The target is a DUF4390 domain-containing protein from unclassified Porticoccaceae.

Target sequence: MLMATTVLSVEGHGLASASAKIEVRPNRLVELRVQFDFIELLNHGSKVYPLAVVAALPDEKFALLYKEVIKLFDNELKVMLGTKAVVLNKRYPTAQQMFSLLKGQLVDSQFSNPASKLYTYSDRRFFQVLAFDFKLLTAQESSQLKVTFPKELGDIYITYSKPKSSSLHPGESWQPN

Starting minibinder sequence: MYEYFYNKETGLFFVRDKDTDAYFIGFEYNGKLYLLRIPKDFVDVDKDGDTYIVWLNFDGEWLKYEFDLAR

Predicted complex (target, then binder):
């Protein structure tokens, strides 16, 4: 009996359109950078924002749209140290800066001959970064760190980095454990 | 074949492909013109001589632009 071979199309795995990098620095500064697809976030739910319409928005309309994105993070990004809520220092671009960055990304997605191809949303990523920081009272508090992200970001890939420092006496060996 | 129309207030272009009736928003970046196709459900147009009156749909609101023949 020959085994039947089925040709399956491989699903695209454009998963984890969001990621976060958490760095604990030696001076007890914790940096959190959240990377996400700005256009995908805008299109969450049933609303559709074509790239041509977004690019044509007056500055004030874009600023309102961007304010909703910021509001989402302000309300749903939460950082805890044990049971204590952390007040984040938020490093948000202005609406004008964000709009300029988005327009630059639209350029990067363009073809050299617009008559030959059409741009589609699904083939391109419009990653933006929002940055946050805060201070620990003690270095040990990092073990109690808990970060909750807006659900609208979907699956999120986390990278955590905390450098270790130690002193060695003559004859001692170092290990990364 | 493309027809180019310009809006002085916004610095945007409206571009029509005469062969396909495709519509585009054009924007300049670093001295180059880049075209983004407008899906049909998001655009409505009315031509008055050398002027296109263009409505773009943003979240259910129709935003009105006027574009004058550039060439």

All structures and binding changes described here are computed predictions, not laboratory measurements.

The first mutant changes binder Phe58 to Met and Leu63 to Ile, on neighboring strands. The phenylalanine lies against target Tyr49, Val53, Leu57, Lys61 and Leu65, while the leucine only grazes the target. Compared with the starting design, the pair is computed to be negative for binding. Met58 no longer reaches target Val53 or Leu65, and binder Asp59 trades its salt bridge with target Lys47 for a hydrogen bond to Tyr49. That rearrangement may be the cost, though neither mutation can be blamed alone. The starting design remains the parent, the best design so far, on which the next mutant is built.

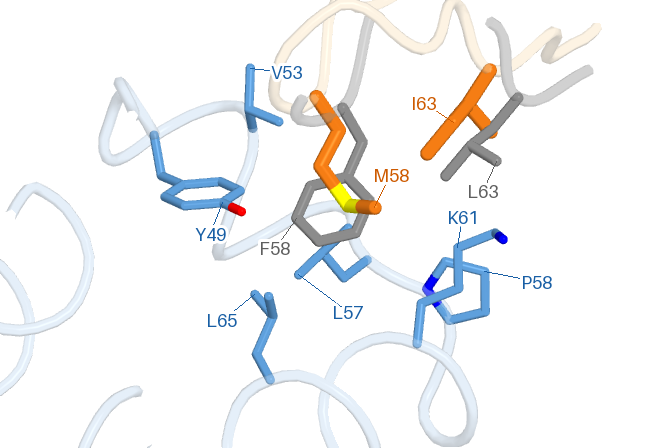
Phe58 to Met and Leu63 to Ile near target Tyr49, Leu57 and Lys61, with old side chains gray, new ones orange and target residues blue. Here and below, any dashes link polar atoms that lie close in one sampled model; a bond that most other predictions lack is treated as absent in the text.

The next mutant combines Leu12 to Val, on strand 2, with Leu36 to His, on strand 4. These leucines cover target Ala56 and Ala52, respectively. Per the model, the pair probably impairs recognition severely, and it is discarded. Val12 hardly reaches its alanine, while His36 sits among target Leu51, Ala52 and Leu106. Either the shortened hydrophobic contact or a polar ring in nonpolar surroundings could be responsible.

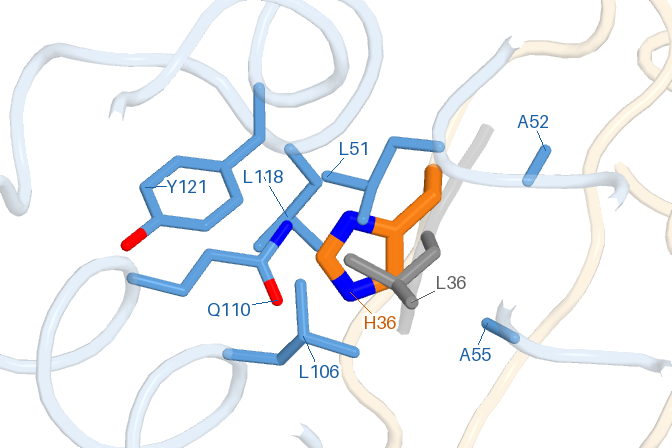
Leu36 to His beside target Leu51, Ala52 and Leu106.

Leu12 to Arg alters only the side chain resting on target Ala56. This mutant is predicted to underperform the parent by a wide margin. The arginine forms hydrogen bonds to the backbone of target Ala55 and Leu57, but brings its positive charge close to target Lys103. Repulsion and the loss of nonpolar contact probably outweigh the new bonds.

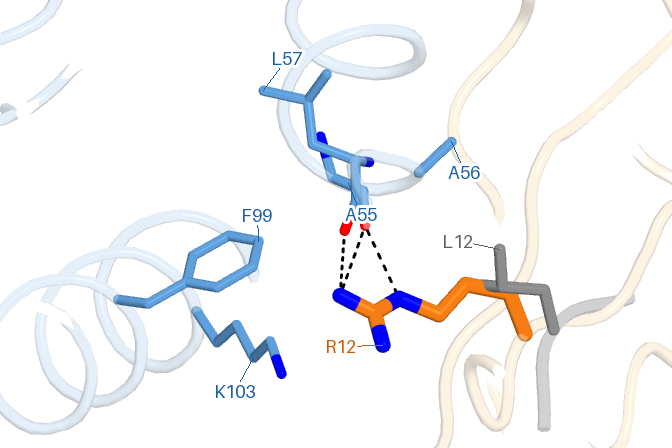
Leu12 to Arg with target Ala55, Ala56, Leu57 and Lys103.

Phe42 to Val, in a loop, comes together with Asn57 to Tyr, on strand 6. The phenylalanine leans on target Val48 and Pro50, and the asparagine just brushes target Val53. In the prediction, the pair seems not to matter for binding, so the parent stays. Val42 keeps target Pro50 and exchanges Val48 for Val53, while Tyr57 remains peripheral. One small hydrophobic contact may simply substitute for another.

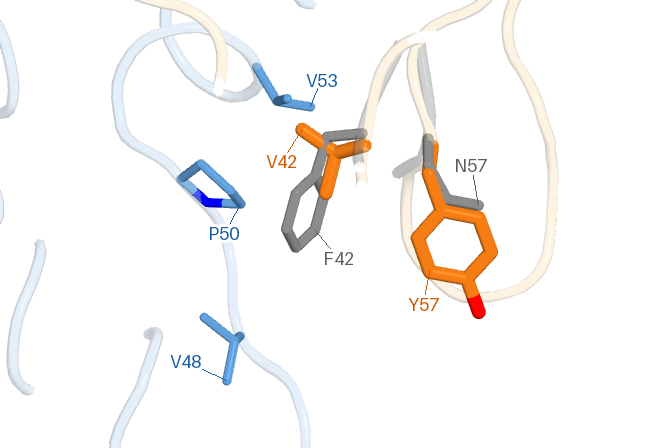
Phe42 to Val and Asn57 to Tyr near target Val48, Pro50 and Val53.

Ile25 to Arg replaces a strand 3 residue that spans target Ala52 and Ala56. With arginine in place, predicted binding is far weaker than for the parent. The model cannot place this mutant reliably, so its contacts are unknown. A plausible reason is that the alanine methyl groups offer nothing to compensate a large charged group for the water it would shed.

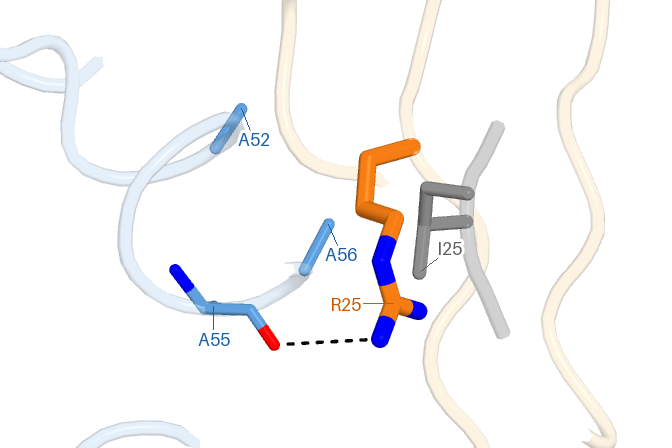
Ile25 to Arg with target Ala52, Ala55 and Ala56.

Ile38 to Val trims a loop residue that touches target Ala52. Against the parent, the computed result is flat for binding, and the mutation is not kept. The binder shifts its pose, yet Val38 still meets the same alanine. A slightly smaller branched side chain apparently does the same job.

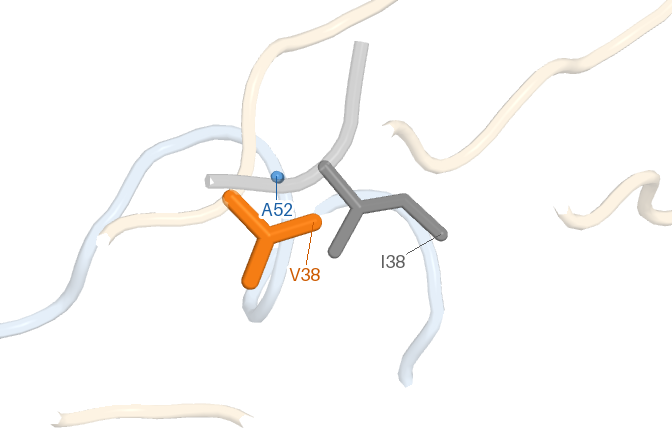
Ile38 to Val next to target Ala52.

Leu35 to Met changes a strand 4 residue that makes a backbone hydrogen bond to target Gln110. Per the model, it probably leaves recognition intact, and the parent is retained. Met35 has no persistent contact with the target, which suggests that neither the leucine side chain nor that bond is essential.

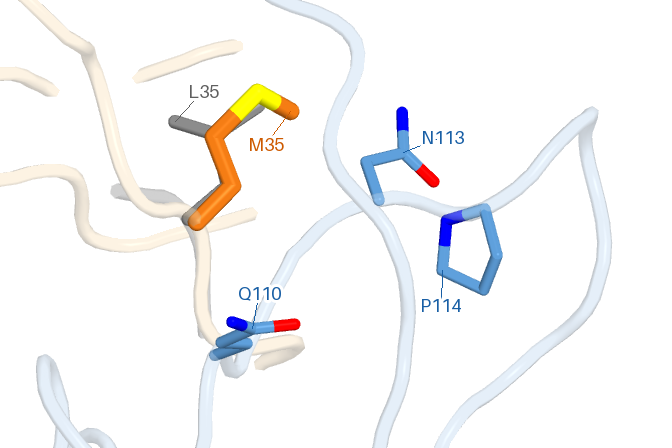
Leu35 to Met near target Gln110, Asn113 and Pro114.

Next door on strand 4, Tyr34 to Val removes a large ring that lies against Val107 and Gln110 of a target helix. The mutant is predicted to outperform the parent and takes its place. Val34 touches both of those residues. Elsewhere, binder Phe27 gives up target Val107 for Ala55 and Lys103, and binder Lys32 reaches target Phe111. The smaller side chain may let its neighbors settle more comfortably against the helix.

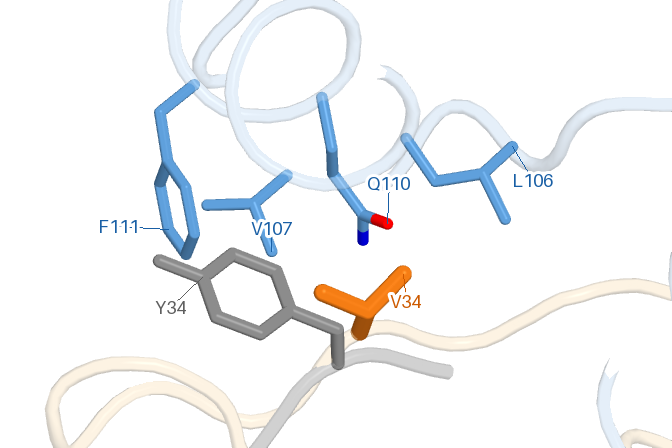
Tyr34 to Val facing target Leu106, Val107, Gln110 and Phe111.

Phe13 to Tyr adds a hydroxyl to a strand 2 residue with no lasting target contact. The mutation seems not to matter for predicted binding and is left behind. The tyrosine also stays clear of the target, so its hydroxyl presumably has no partner there.

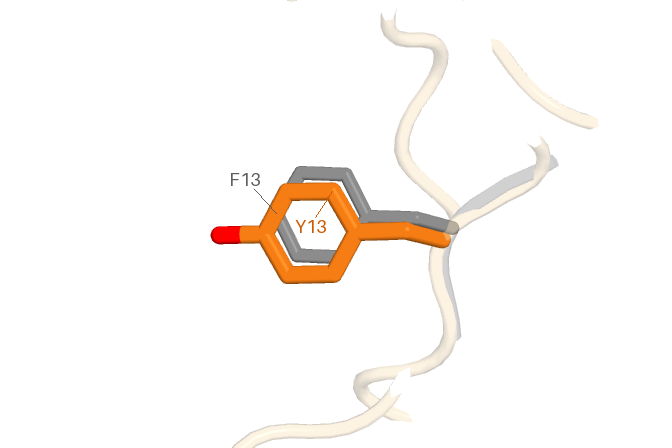
Phe13 to Tyr, with no target residue close enough to draw.

Phe58 to Arg puts a charge where the ring meets target Tyr49, Val53, Leu57, Lys61 and Leu65. With this mutation, modelled binding is weaker than for the parent. Arg58 finds no stable hold on the target, and binder Tyr65 loses its packing against target Ala56. A long cationic side chain is probably a poor match for a largely hydrophobic patch bordered by lysine.

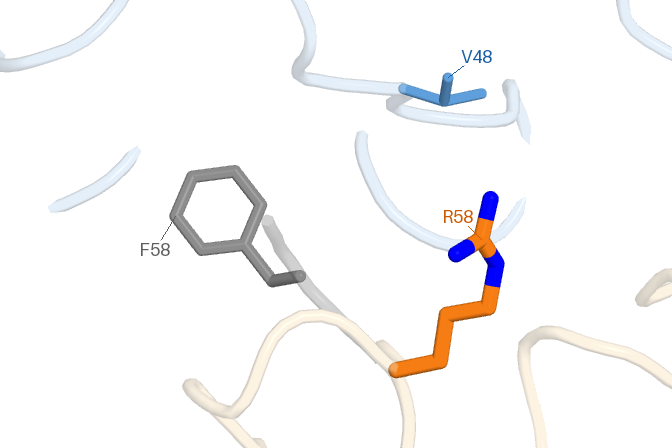
Phe58 to Arg near target Val48, with the old binder laid onto the new pose.

Phe27 to Leu, on strand 3, is paired with Leu35 to Lys. In the parent, Phe27 contacts target Ala55, Lys103 and Leu106, and Leu35 has its backbone bond to target Gln110. The computed effect on binding is flat, and neither mutation is adopted. Leu27 retains target Ala55 and Leu106, Lys35 only skims target Lys117 and Tyr119, and binder Tyr29 loses touch with target Gly104. Leucine may preserve enough hydrophobic contact, while the lysine stays at the margin.

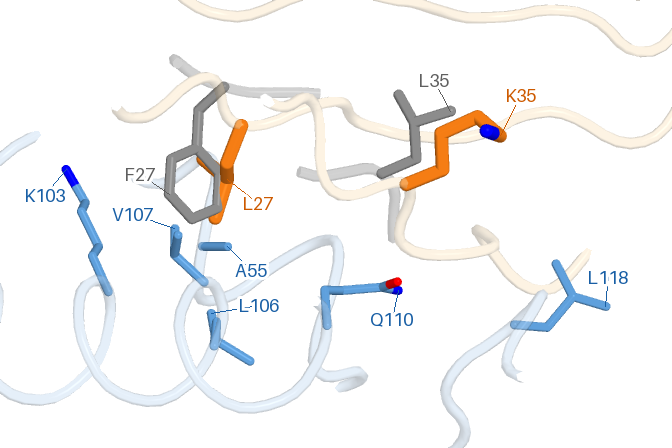
Phe27 to Leu and Leu35 to Lys with target Ala55, Lys103, Leu106 and Gln110.

Val34 to Ala further shortens the side chain facing target Val107 and Gln110. Per the model, it probably enhances recognition, and this mutant becomes the parent. Ala34 touches only target Val107, but binder Phe27 regains that same valine and binder Lys32 forms a salt bridge with target Asp108. The likely benefit is again indirect: a residue can give up contact of its own while making room for others.

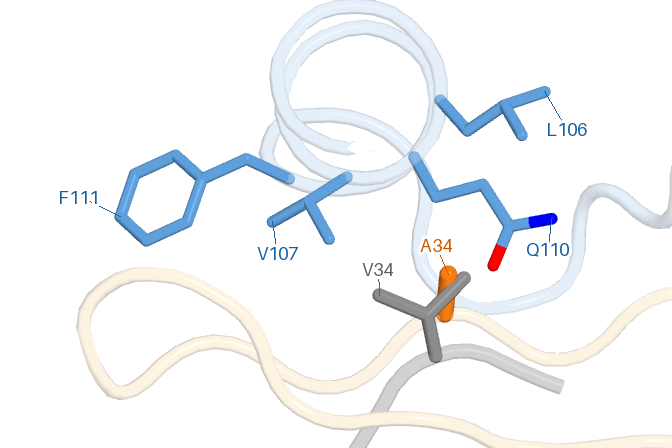
Val34 to Ala facing target Leu106, Val107, Gln110 and Phe111.

Lys32 to Arg, on strand 4, exchanges the residue that lies along target Val107 and Phe111 and pairs with Asp108. The mutant is predicted to perform like the parent, which stays. Arg32 reproduces both the packing and the salt bridge, so either long, positive side chain appears to serve.

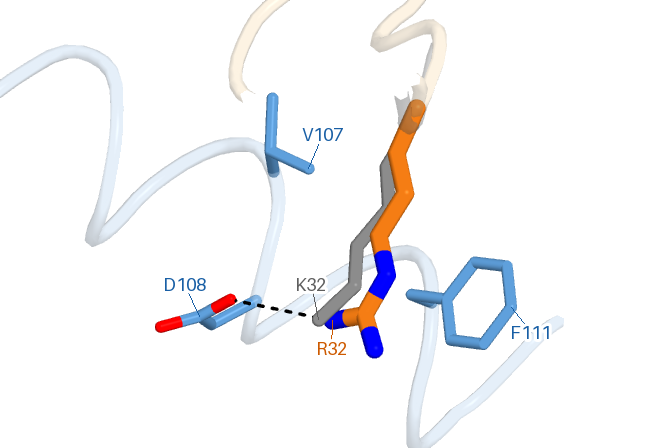
Lys32 to Arg beside target Val107, Asp108 and Phe111.

Phe27 to Leu now comes alone, in a parent where the ring contacts target Ala55, Lys103, Leu106 and Val107. It seems to make no difference to modelled binding and is not carried forward. Leu27 keeps all of these but Ala55, and binder Tyr29 still hydrogen bonds to target Ser100, though no longer to its backbone. The position appears to need hydrophobic bulk more than aromaticity.

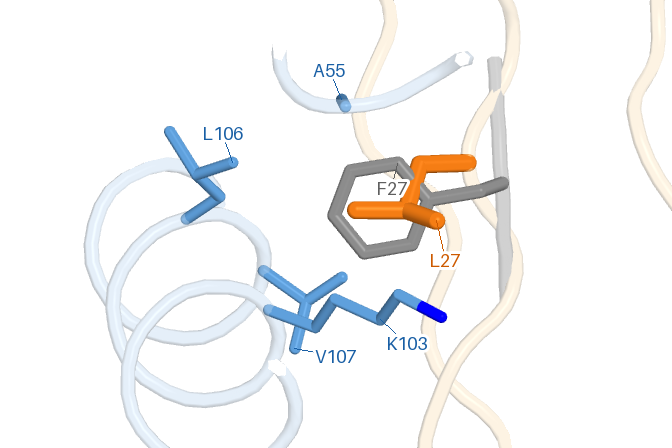
Phe27 to Leu among target Ala55, Lys103, Leu106 and Val107.

Ala70 to Val enlarges a loop residue near the binder's C terminus that makes no regular contact with the target. With valine in place, expected binding is about the same as for the parent, which is kept. Val70 does not engage the target either, the likely reason for the indifference.

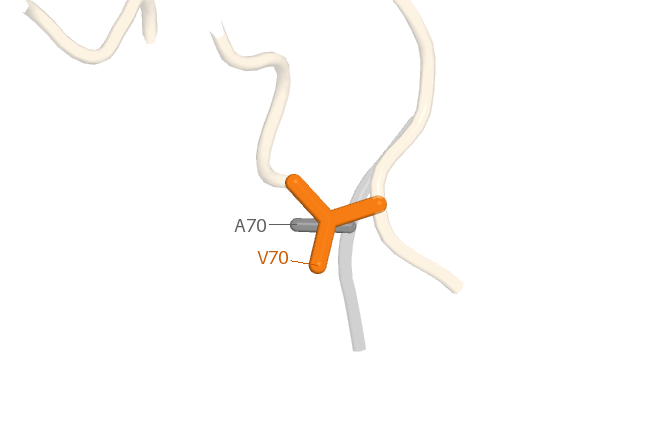
Ala70 to Val, with no target residue within drawing range.

Lys32 to Arg returns, together with Phe58 to Asn. The lysine engages target Val107, Asp108 and Phe111, and the phenylalanine covers target Tyr49, Val53, Leu57, Lys61 and Leu65. Against the parent, the pair is computed to be positive for binding, and both mutations are carried forward. Arg32 keeps the lysine's contacts, whereas Asn58 touches only target Leu57, and binder Asp59 loses target Lys47. In exchange, binder Arg37 gains a main-chain hydrogen bond with target Lys117, binder Pro39 meets target Thr120, and binder Phe42 meets target Val53. Since Arg32 alone is neutral in the same parent, Asn58 probably makes the difference, perhaps by letting the binder settle differently. Its own contacts do not explain the gain.

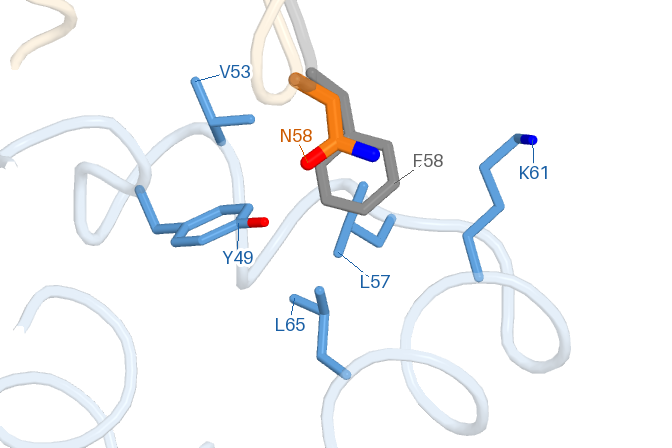
Phe58 to Asn with target Tyr49, Val53, Leu57, Lys61 and Leu65.

Ala34 to Tyr restores the original ring where alanine touches target Val107. The mutant is predicted to underperform the new parent badly. Tyr34 adds contact with target Gln110, but binder Tyr2 and Phe24 both lose their hold on target Lys117, and binder Tyr29 loses its bond to the backbone of target Ser100. The ring probably acts as a wedge between the surfaces, consistent with the predicted order of alanine over valine over tyrosine.

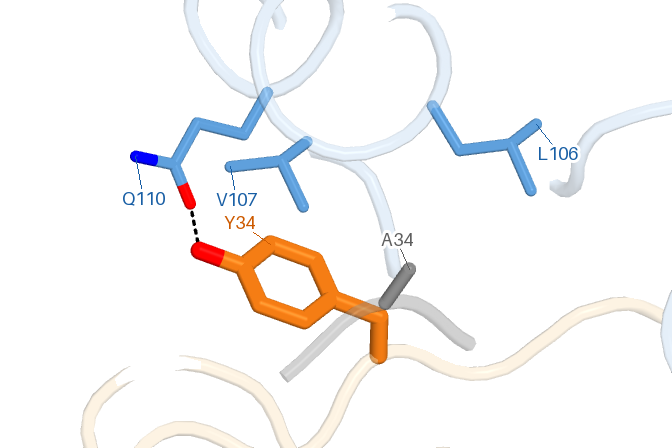
Ala34 to Tyr facing target Leu106, Val107 and Gln110.

Arg37 to Phe changes a strand 4 residue that bonds backbone to backbone with target Lys117 and rests against Leu118. The mutation seems to hurt predicted binding and is dropped. Phe37 bonds instead to the backbone of target Leu118 and lies against Tyr119, while binder Pro39 loses target Thr120 and binder Asp59 loses target Val48. The pairing slips by one residue, which suggests that a side chain can influence where a backbone bond forms.

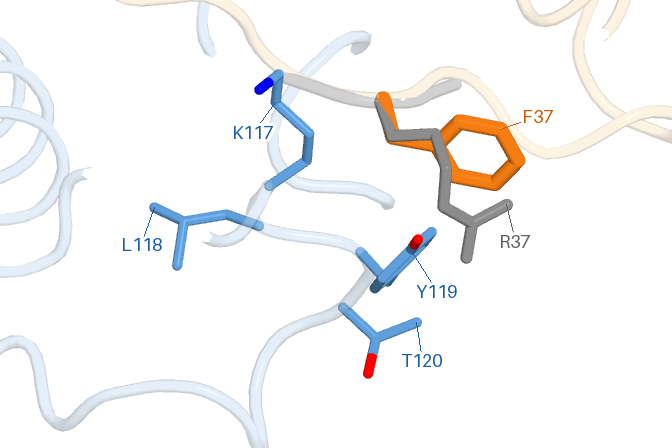
Arg37 to Phe alongside target Lys117, Leu118, Tyr119 and Thr120.

The best design overall carries Lys32 to Arg, Tyr34 to Ala and Phe58 to Asn. It is predicted to bind far better than the starting design, and its interface is modelled with confidence.

Final sequence: MYEYFYNKETGLFFVRDKDTDAYFIGFEYNGRLALLRIPKDFVDVDKDGDTYIVWLNNDGEWLKYEFDLAR

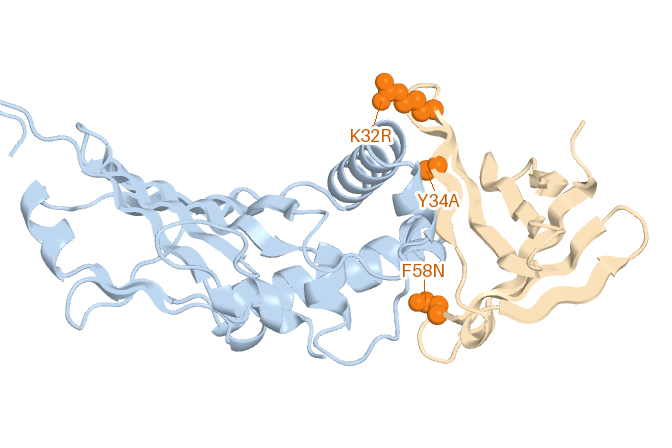
The whole final complex, with the target pale blue, the binder pale orange and the side chains that differ from the start as orange spheres.

For this target, the predictions favor a hydrophobic sheet face, with binder Leu12, Ile25 and Leu36 covering target Ala52 and Ala56, and Phe or Leu at binder position 27 meeting target Leu106 and Val107. They favor a small side chain at binder position 34, with alanine the best of those tried, and Lys or Arg at 32 to pair with target Asp108. At the edges, binder position 37 does better as Arg than as Phe beside target Lys117 and Leu118, and binder position 58 does best as a short, neutral asparagine, tested only alongside Arg32. The substitutions tried at binder positions 13, 35, 38, 42, 57 and 70 make little predicted difference.

The predictions disfavor arginine at binder positions 12, 25 and 58, a bulky tyrosine at 34, and the pairs Val12 with His36 and Met58 with Ile63. Overall, they reward nonpolar cover for the target's alanines and enough clearance at target Val107 for the surrounding contacts to form.